# Shaping a minibinder against a Caulobacter response regulator

How does a helical protein grip a surface that mixes very small side chains, greasy leucines and scattered charges? That is the problem posed by this site on a response regulator from Caulobacter, and the candidate is an 84-residue minibinder. Every structure and outcome here comes from computational prediction, and none from experiment.

Target sequence: MQQLPRQPTERPRLLLVDDDAGARRALQLLLSGRGIEVRAYGAAADLLADPTALDASILVADYRMPGADGLDVLARLRERRWAGRALLITGYPEPGLRAKAQALGYERVLEKPLADAALLKAVDVLMSGPAK

Starting binder: MWYDEYFDVETMSARQLYLKIVEFIAKGKITYEQAEEVFKAFLKSWVRRRVEEEGEEPEIAEEMAENMLEAVKRLLEEIKREAQ

Predicted complex (target, then binder):
């Protein structure tokens, strides 16, 4: 990271939740190249307990996690009036998942194995501004 | 280069490389210093590919690579501390 003094401009903040520590850290590495402030969590409960999570504008969540899953995470954030944009990642596509995710407000469901370029493109779309 | 046998820095994604590096560290096949060396070589190739294949501006691609290198150093430090 450059150490130049910088007028505070709000960098995009992204919530990443994935219970696989290796996968989570690898995604954090990739996203850091975009100058994104990544807040990474190993469990949905940790994300939901973090009062600063509501300041983020983007969520990237893994679908299958022990305890609360990726659908639960977004549902709970929406209950708290979080207005950010969200992507779901899954290695376990199942019937109806895309419809459920879309109904909750997930803009995309990306399937594993996920190419770096596909993830970066999807995140870039979310960073280009709200759909509204 | 010693890493060419194990790490395809020209075709691997950043995530693939990171995961393989972590595996090799856990197995004692490389050191953290060697891991950083491999990442630096990878990022050099990665910048070239972003510019030549994706049309990215060279200064932007270099800045992204610098951010990624700083991030990988932090992530490797976290792994090192957790192993203690």
């Amino acid at each position: 990271m450059q150490q130049l003094p910088r007028q505070p401009t709000e960098r995009p903040r992204l919530l990443l939740v994935d219970d696989d520590a290796g996968a989570r850290r690898a995604l954090q590495l990739l996203l850091s190249g975009r100058g994104i402030e990544v807040r990474a969590y190993g469990a949905a409960a940790d994300l939901l307990a973090d009062p600063t999570a509501l300041d983020a504008s983007i969520l990237v969540a893994d679908y299958r996690m022990p305890g609360a899953d990726g659908l639960d995470v977004l549902a709970r954030l929406r209950e708290r009036r979080w207005a950010g944009r969200a992507l779901l990642i899954t290695g376990y596509p199942e019937p109806g998942l895309r419809a459920k995710a879309q109904a909750l407000g997930y803009e995309r469901v990306l399937e594993k194995p996920l190419a770096d370029a596909a993830l970066l493109k999807a995140v870039d779309v979310l960073m280009s501004g709200p759909a509204k | 280069m010693w890493y060419d046998e194990y790490f395809d820095v020209e075709t691997m994604s950043a995530r693939q490389l990171y995961l393989k590096i972590v595996e090799f560290i856990a197995k004692g096949k490389i050191t953290y210093e060697q891991a950083e060396e491999v990442f630096k070589a990878f990022l050099k190739s990665w910048v070239r590919r972003r510019v030549e294949e994706e049309g990215e501006e060279p200064e932007i691609a270099e800045e992204m690579a610098e951010n990624m290198l700083e991030a990988v150093k932090r992530l490797l430090e976290e792994i090192k501390r957790e192993a203690q």

The site centers on a target helix carrying G22, R25, A26, L29, L30, G33 and R34, beside a second patch around D116, A117, L120 and K121. Each mutant makes one replacement in the binder and is compared with the parent sequence, the most favorable design up to that point.

## 1. R74E

Binder R74, in helix 4, has no consistent contact with the target. What happens when its charge is reversed?

Predicted binding is reduced, and the mutant cannot be placed reliably on the target. The contacts do not explain this, though an indirect effect on the binder's helix or overall charge is possible. R74 stays.

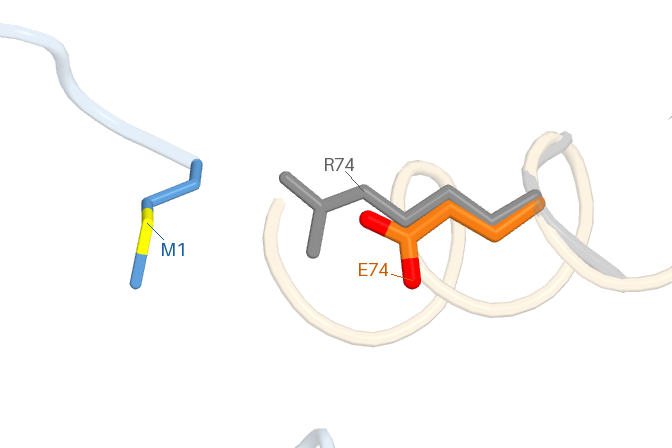
R74E is overlaid on the parent's pose near target M1, with the old side chain gray, the new one orange and target residues blue. Throughout, dashed lines are the polar contacts of just the one model drawn; only those that persist from model to model count as bonds in the text.

## 2. R15I

Binder R15, in helix 2, lies against target A26 and L27, hydrogen bonds to the L114 backbone and forms a salt bridge with D116. How does isoleucine compare?

The predicted gain is large. I15 gives up those side-chain polar bonds and rests against target A26 and L30. Elsewhere, binder W46 now hydrogen bonds to D116 and touches L120, while binder E54 reaches A117. A compact hydrophobic group probably suits this leucine-rich spot and lets helix 3 settle closer. R15I joins the parent sequence.

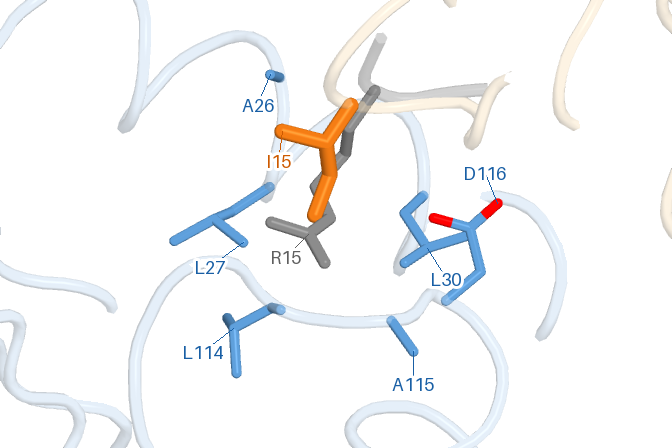
R15I is shown with target A26, L27, L30, L114 and D116.

## 3. A14P

Binder A14, in helix 2, hydrogen bonds through its backbone to target D116. What does proline do here?

Predicted affinity decreases sharply, and no dependable binding arrangement emerges. A backbone bond requires close approach, which proline's bulkier ring may obstruct. Proline also lacks an amide hydrogen to donate. A14 is kept.

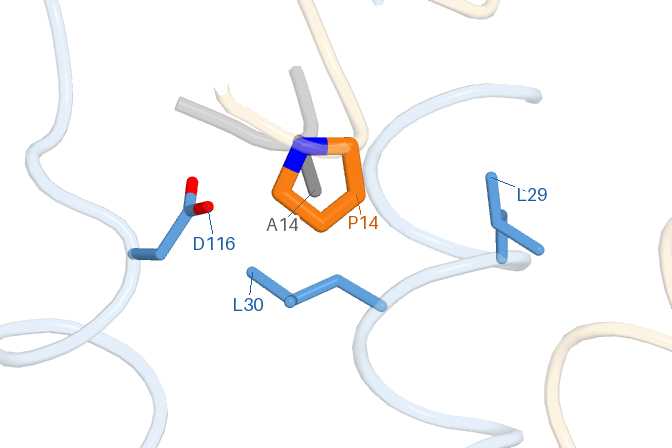
A14P is shown with target L29, L30 and D116.

## 4. E54L

Binder E54, in helix 3, touches target A117 and forms a salt bridge with K121. How does leucine fare in its place?

The predicted effect is negative. L54 only grazes A117 and cannot pair with the lysine, so the likely cost is a salt bridge lost with little packing in return. E54 remains.

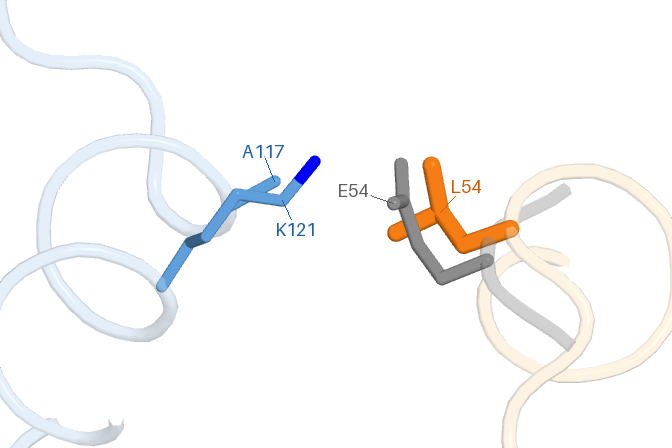
E54L is shown with target A117 and K121.

## 5. M68G

Binder M68, in helix 4, lies over target G33. What follows from removing its side chain?

Predicted binding is greatly reduced, and the mutant's position on the target becomes uncertain. Methionine probably fills the space above a target residue that has no side chain. Glycine would leave that space empty and may also loosen the binder's helix. M68 stays.

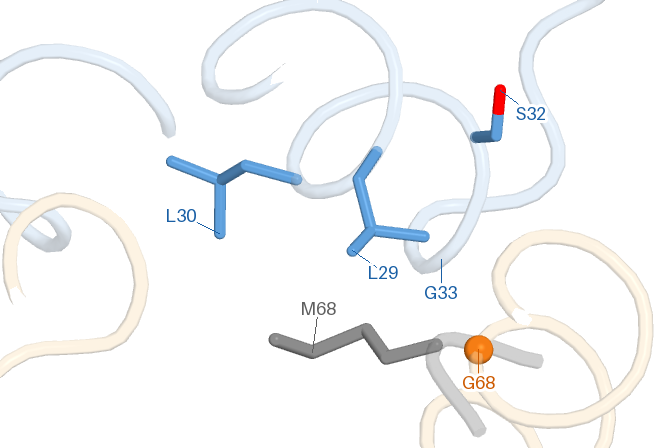
M68G is shown with target L29, L30, S32 and G33.

## 6. A71E

Binder A71, in helix 4, only brushes target L29 and S32. What is the effect of glutamate?

Predicted binding is improved. E71 makes fuller contact with both residues, and binder M68 now meets L29 too. No salt bridge appears, suggesting that the benefit comes from the longer side chain's reach. A71E is carried forward.

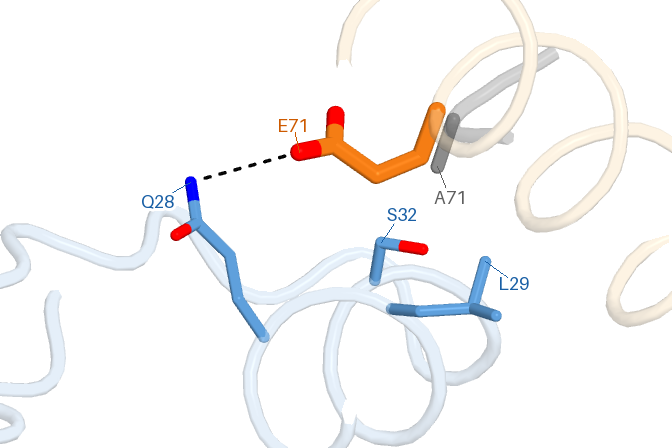
A71E is shown with target Q28, L29 and S32.

## 7. A14Y

Binder A14 meets target D116 through its backbone. How does tyrosine, which keeps an ordinary backbone, perform?

The result is a large predicted loss, with no reliable placement of the binder. Tyrosine has the amide hydrogen that proline lacks, so crowding is a more plausible shared explanation. The parent sequence keeps alanine.

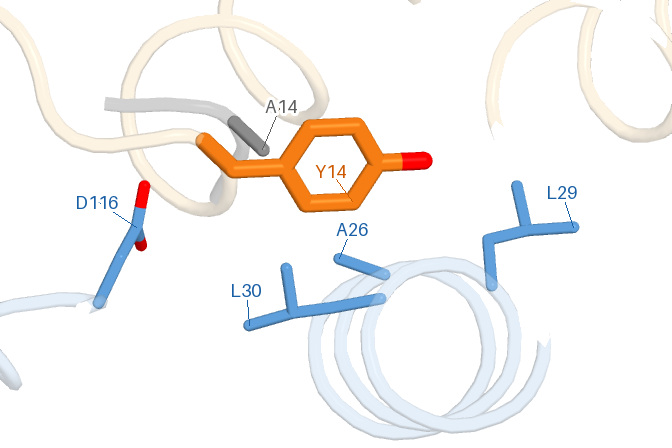
A14Y is shown with target A26, L29, L30 and D116.

## 8. E71S

Binder E71 rests against target L29 and S32. What changes with a short, polar serine?

Predicted affinity is lower. S71 hydrogen bonds to S32, but neither it nor binder M68 now covers L29. The new bond apparently does not repay the lost packing. E71 is retained.

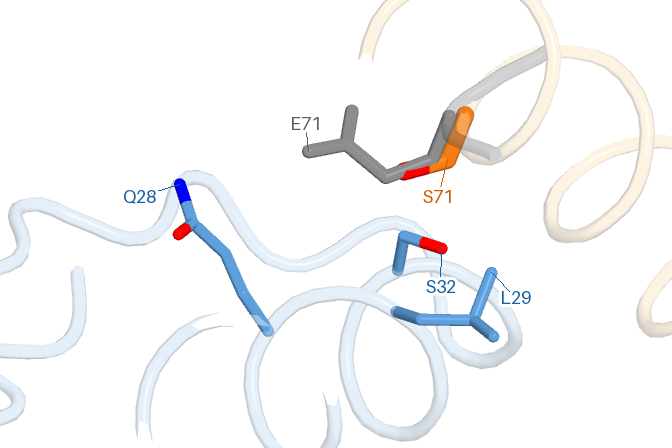
E71S is shown with target Q28, L29 and S32.

## 9. R50M

Binder R50, in helix 3, sits near target R34, another positive charge. What does a neutral methionine do?

Predicted binding is essentially unchanged. M50 removes the like-charge pairing but makes only glancing contact with target L120. Perhaps the repulsion is mild, since flexible arginines can turn toward water. R50 stays.

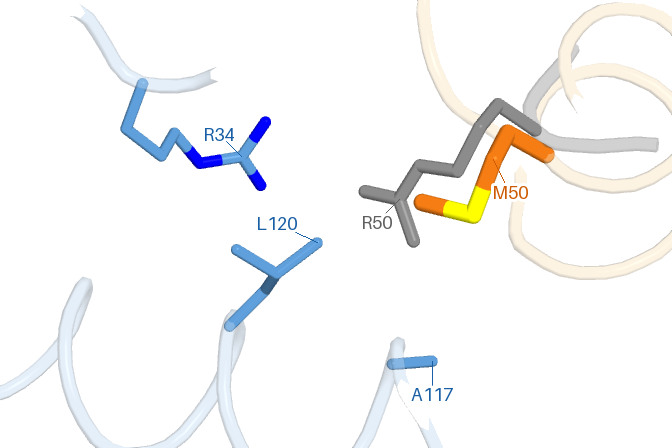
R50M is shown with target R34, A117 and L120.

## 10. L19F

Binder L19, in helix 2, fits against target G22 and A26. How does phenylalanine compare?

Predicted affinity is much lower. F19 still touches G22 but trades A26 for A23. The rigid ring probably cannot nestle into the shallow space that suits leucine, even though both are hydrophobic. L19 is kept.

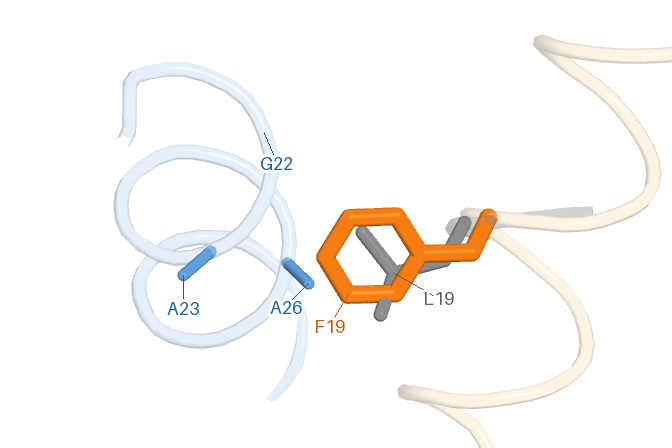
L19F is shown with target G22, A23 and A26.

## 11. E71K

Binder E71 contacts target L29 and S32. What happens with the opposite charge?

Predicted affinity stays about level. K71 touches the same target residues. Taken with the alanine and serine results, this suggests that side-chain length matters here more than the sign of the charge. The parent sequence retains E71.

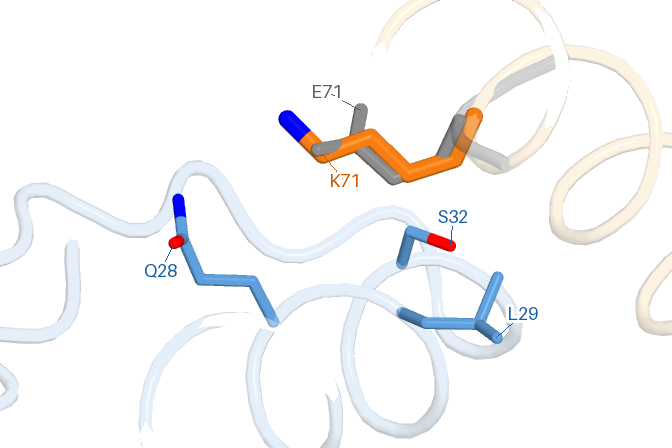
E71K is shown with target Q28, L29 and S32.

## 12. A14K

Binder A14 holds its backbone close to the acidic target D116. How does a positively charged lysine fare?

The predicted effect is strongly negative, and the binding arrangement is uncertain. Proline, tyrosine and lysine differ chemically but all exceed alanine in size, so limited room is the simplest inference. A14 remains.

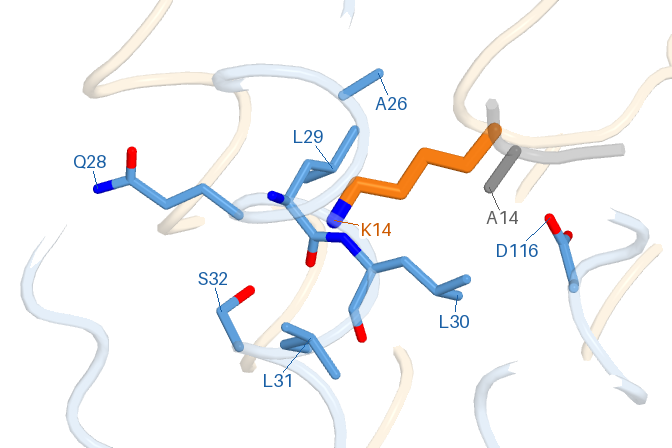
A14K is overlaid on the parent's pose near target A26, L29, L30 and D116.

## 13. N67S

Binder N67, in helix 4, lies against target G33 and hydrogen bonds to its backbone. What does serine do there?

Predicted affinity decreases substantially. S67 only skims S32 and G33, the hydrogen bond disappears, and binder M68 loses contact with target L29 and L30. Serine seems too short to secure this end of the target helix. N67 stays.

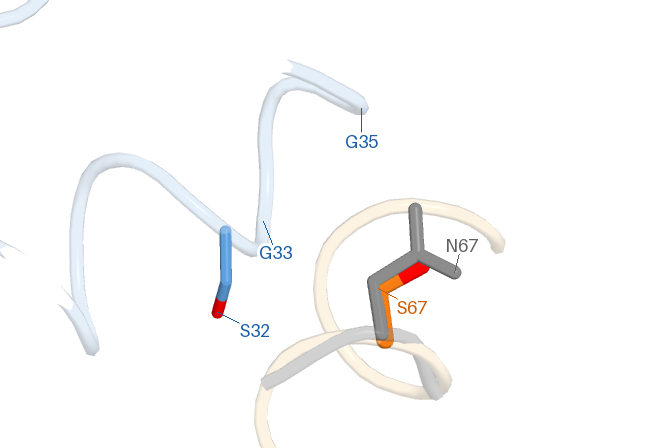
N67S is shown with target S32, G33 and G35.

## 14. M64N

Binder M64, in helix 4, spans target G33, R34 and L120. What is the effect of asparagine?

There is a large predicted loss. N64 touches G33 and hydrogen bonds to its backbone, but no longer reaches R34 or L120, and binder N67 loses its own hold on G33. The new bond appears merely to displace the old one, while methionine's broad contact is forfeited. M64 is retained.

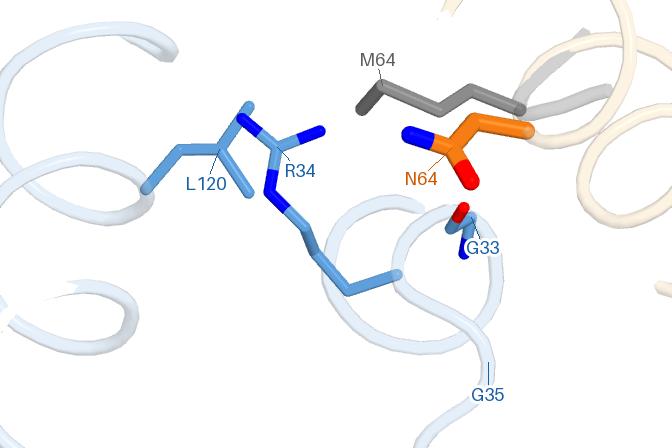
M64N is shown with target G33, R34, G35 and L120.

## 15. Y18F

Binder Y18, in helix 2, lies across target R25, A26 and L29. What happens without its hydroxyl?

Predicted affinity increases. F18 keeps the same partners, and binder I79 gains contact with R25. The hydroxyl has no evident hydrogen bond to the target, so removing it may avoid burying an unpaired polar group and allow a closer fit. Y18F enters the parent sequence.

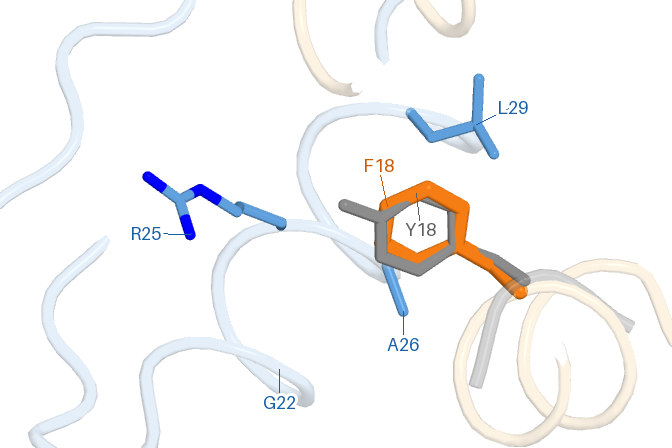
Y18F is shown with target G22, R25, A26 and L29.

## 16. V38I

Binder V38, in helix 3, has no persistent contact with the target. What does the slightly larger isoleucine do?

The predicted effect is neutral. I38 likewise makes no lasting contact, and the binder presumably absorbs the extra carbon without altering its binding face. V38 stays.

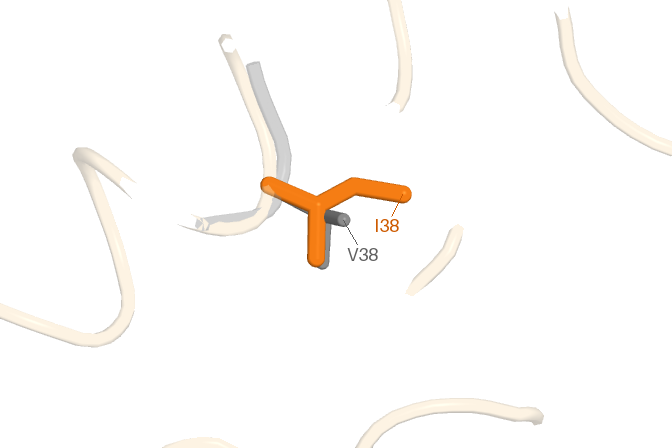
V38I is shown with no target residue close enough to be drawn.

## What this target wants

The best design combines R15I, A71E and Y18F, and its predicted binding is greatly improved over the starting binder, with a confidently modelled interface.

Final binder: MWYDEYFDVETMSAIQLFLKIVEFIAKGKITYEQAEEVFKAFLKSWVRRRVEEEGEEPEIAEEMAENMLEEVKRLLEEIKREAQ

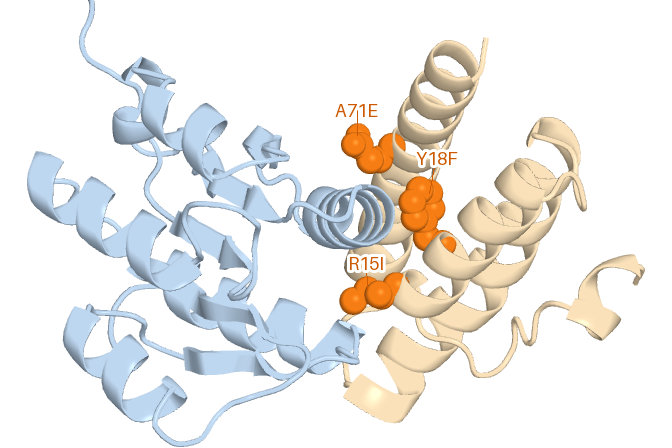
The final complex shows the target in pale blue, the binder in pale orange and the side chains that differ from the start as orange spheres.

The predictions favor closely fitted hydrophobic side chains along the target's main helix. On binder helix 2, that means isoleucine at 15 against target L27, L30 and L114, phenylalanine at 18 across R25, A26 and L29, and leucine at 19 over G22 and A26. Position 14 does best as a small alanine, with its backbone bonded to target D116.

On binder helix 4, they favor methionines at 64 and 68 around target G33, asparagine at 67 to reach the G33 backbone, and a long side chain of either charge at 71 to cover L29 and S32. On helix 3, an acidic residue at 54 pairs with target K121. The final model also links binder W46 to target D116, E56 to R34, and E78 and E82 to R25, though no mutant tests these positions.

The predictions argue against larger residues at binder 14, an aromatic ring at 19, shorter side chains at 64, 67, 68 or 71, and charge reversal at 74. They also discourage giving up close packing for a polar bond, and relieving the like charges at binder 50 brings no predicted benefit.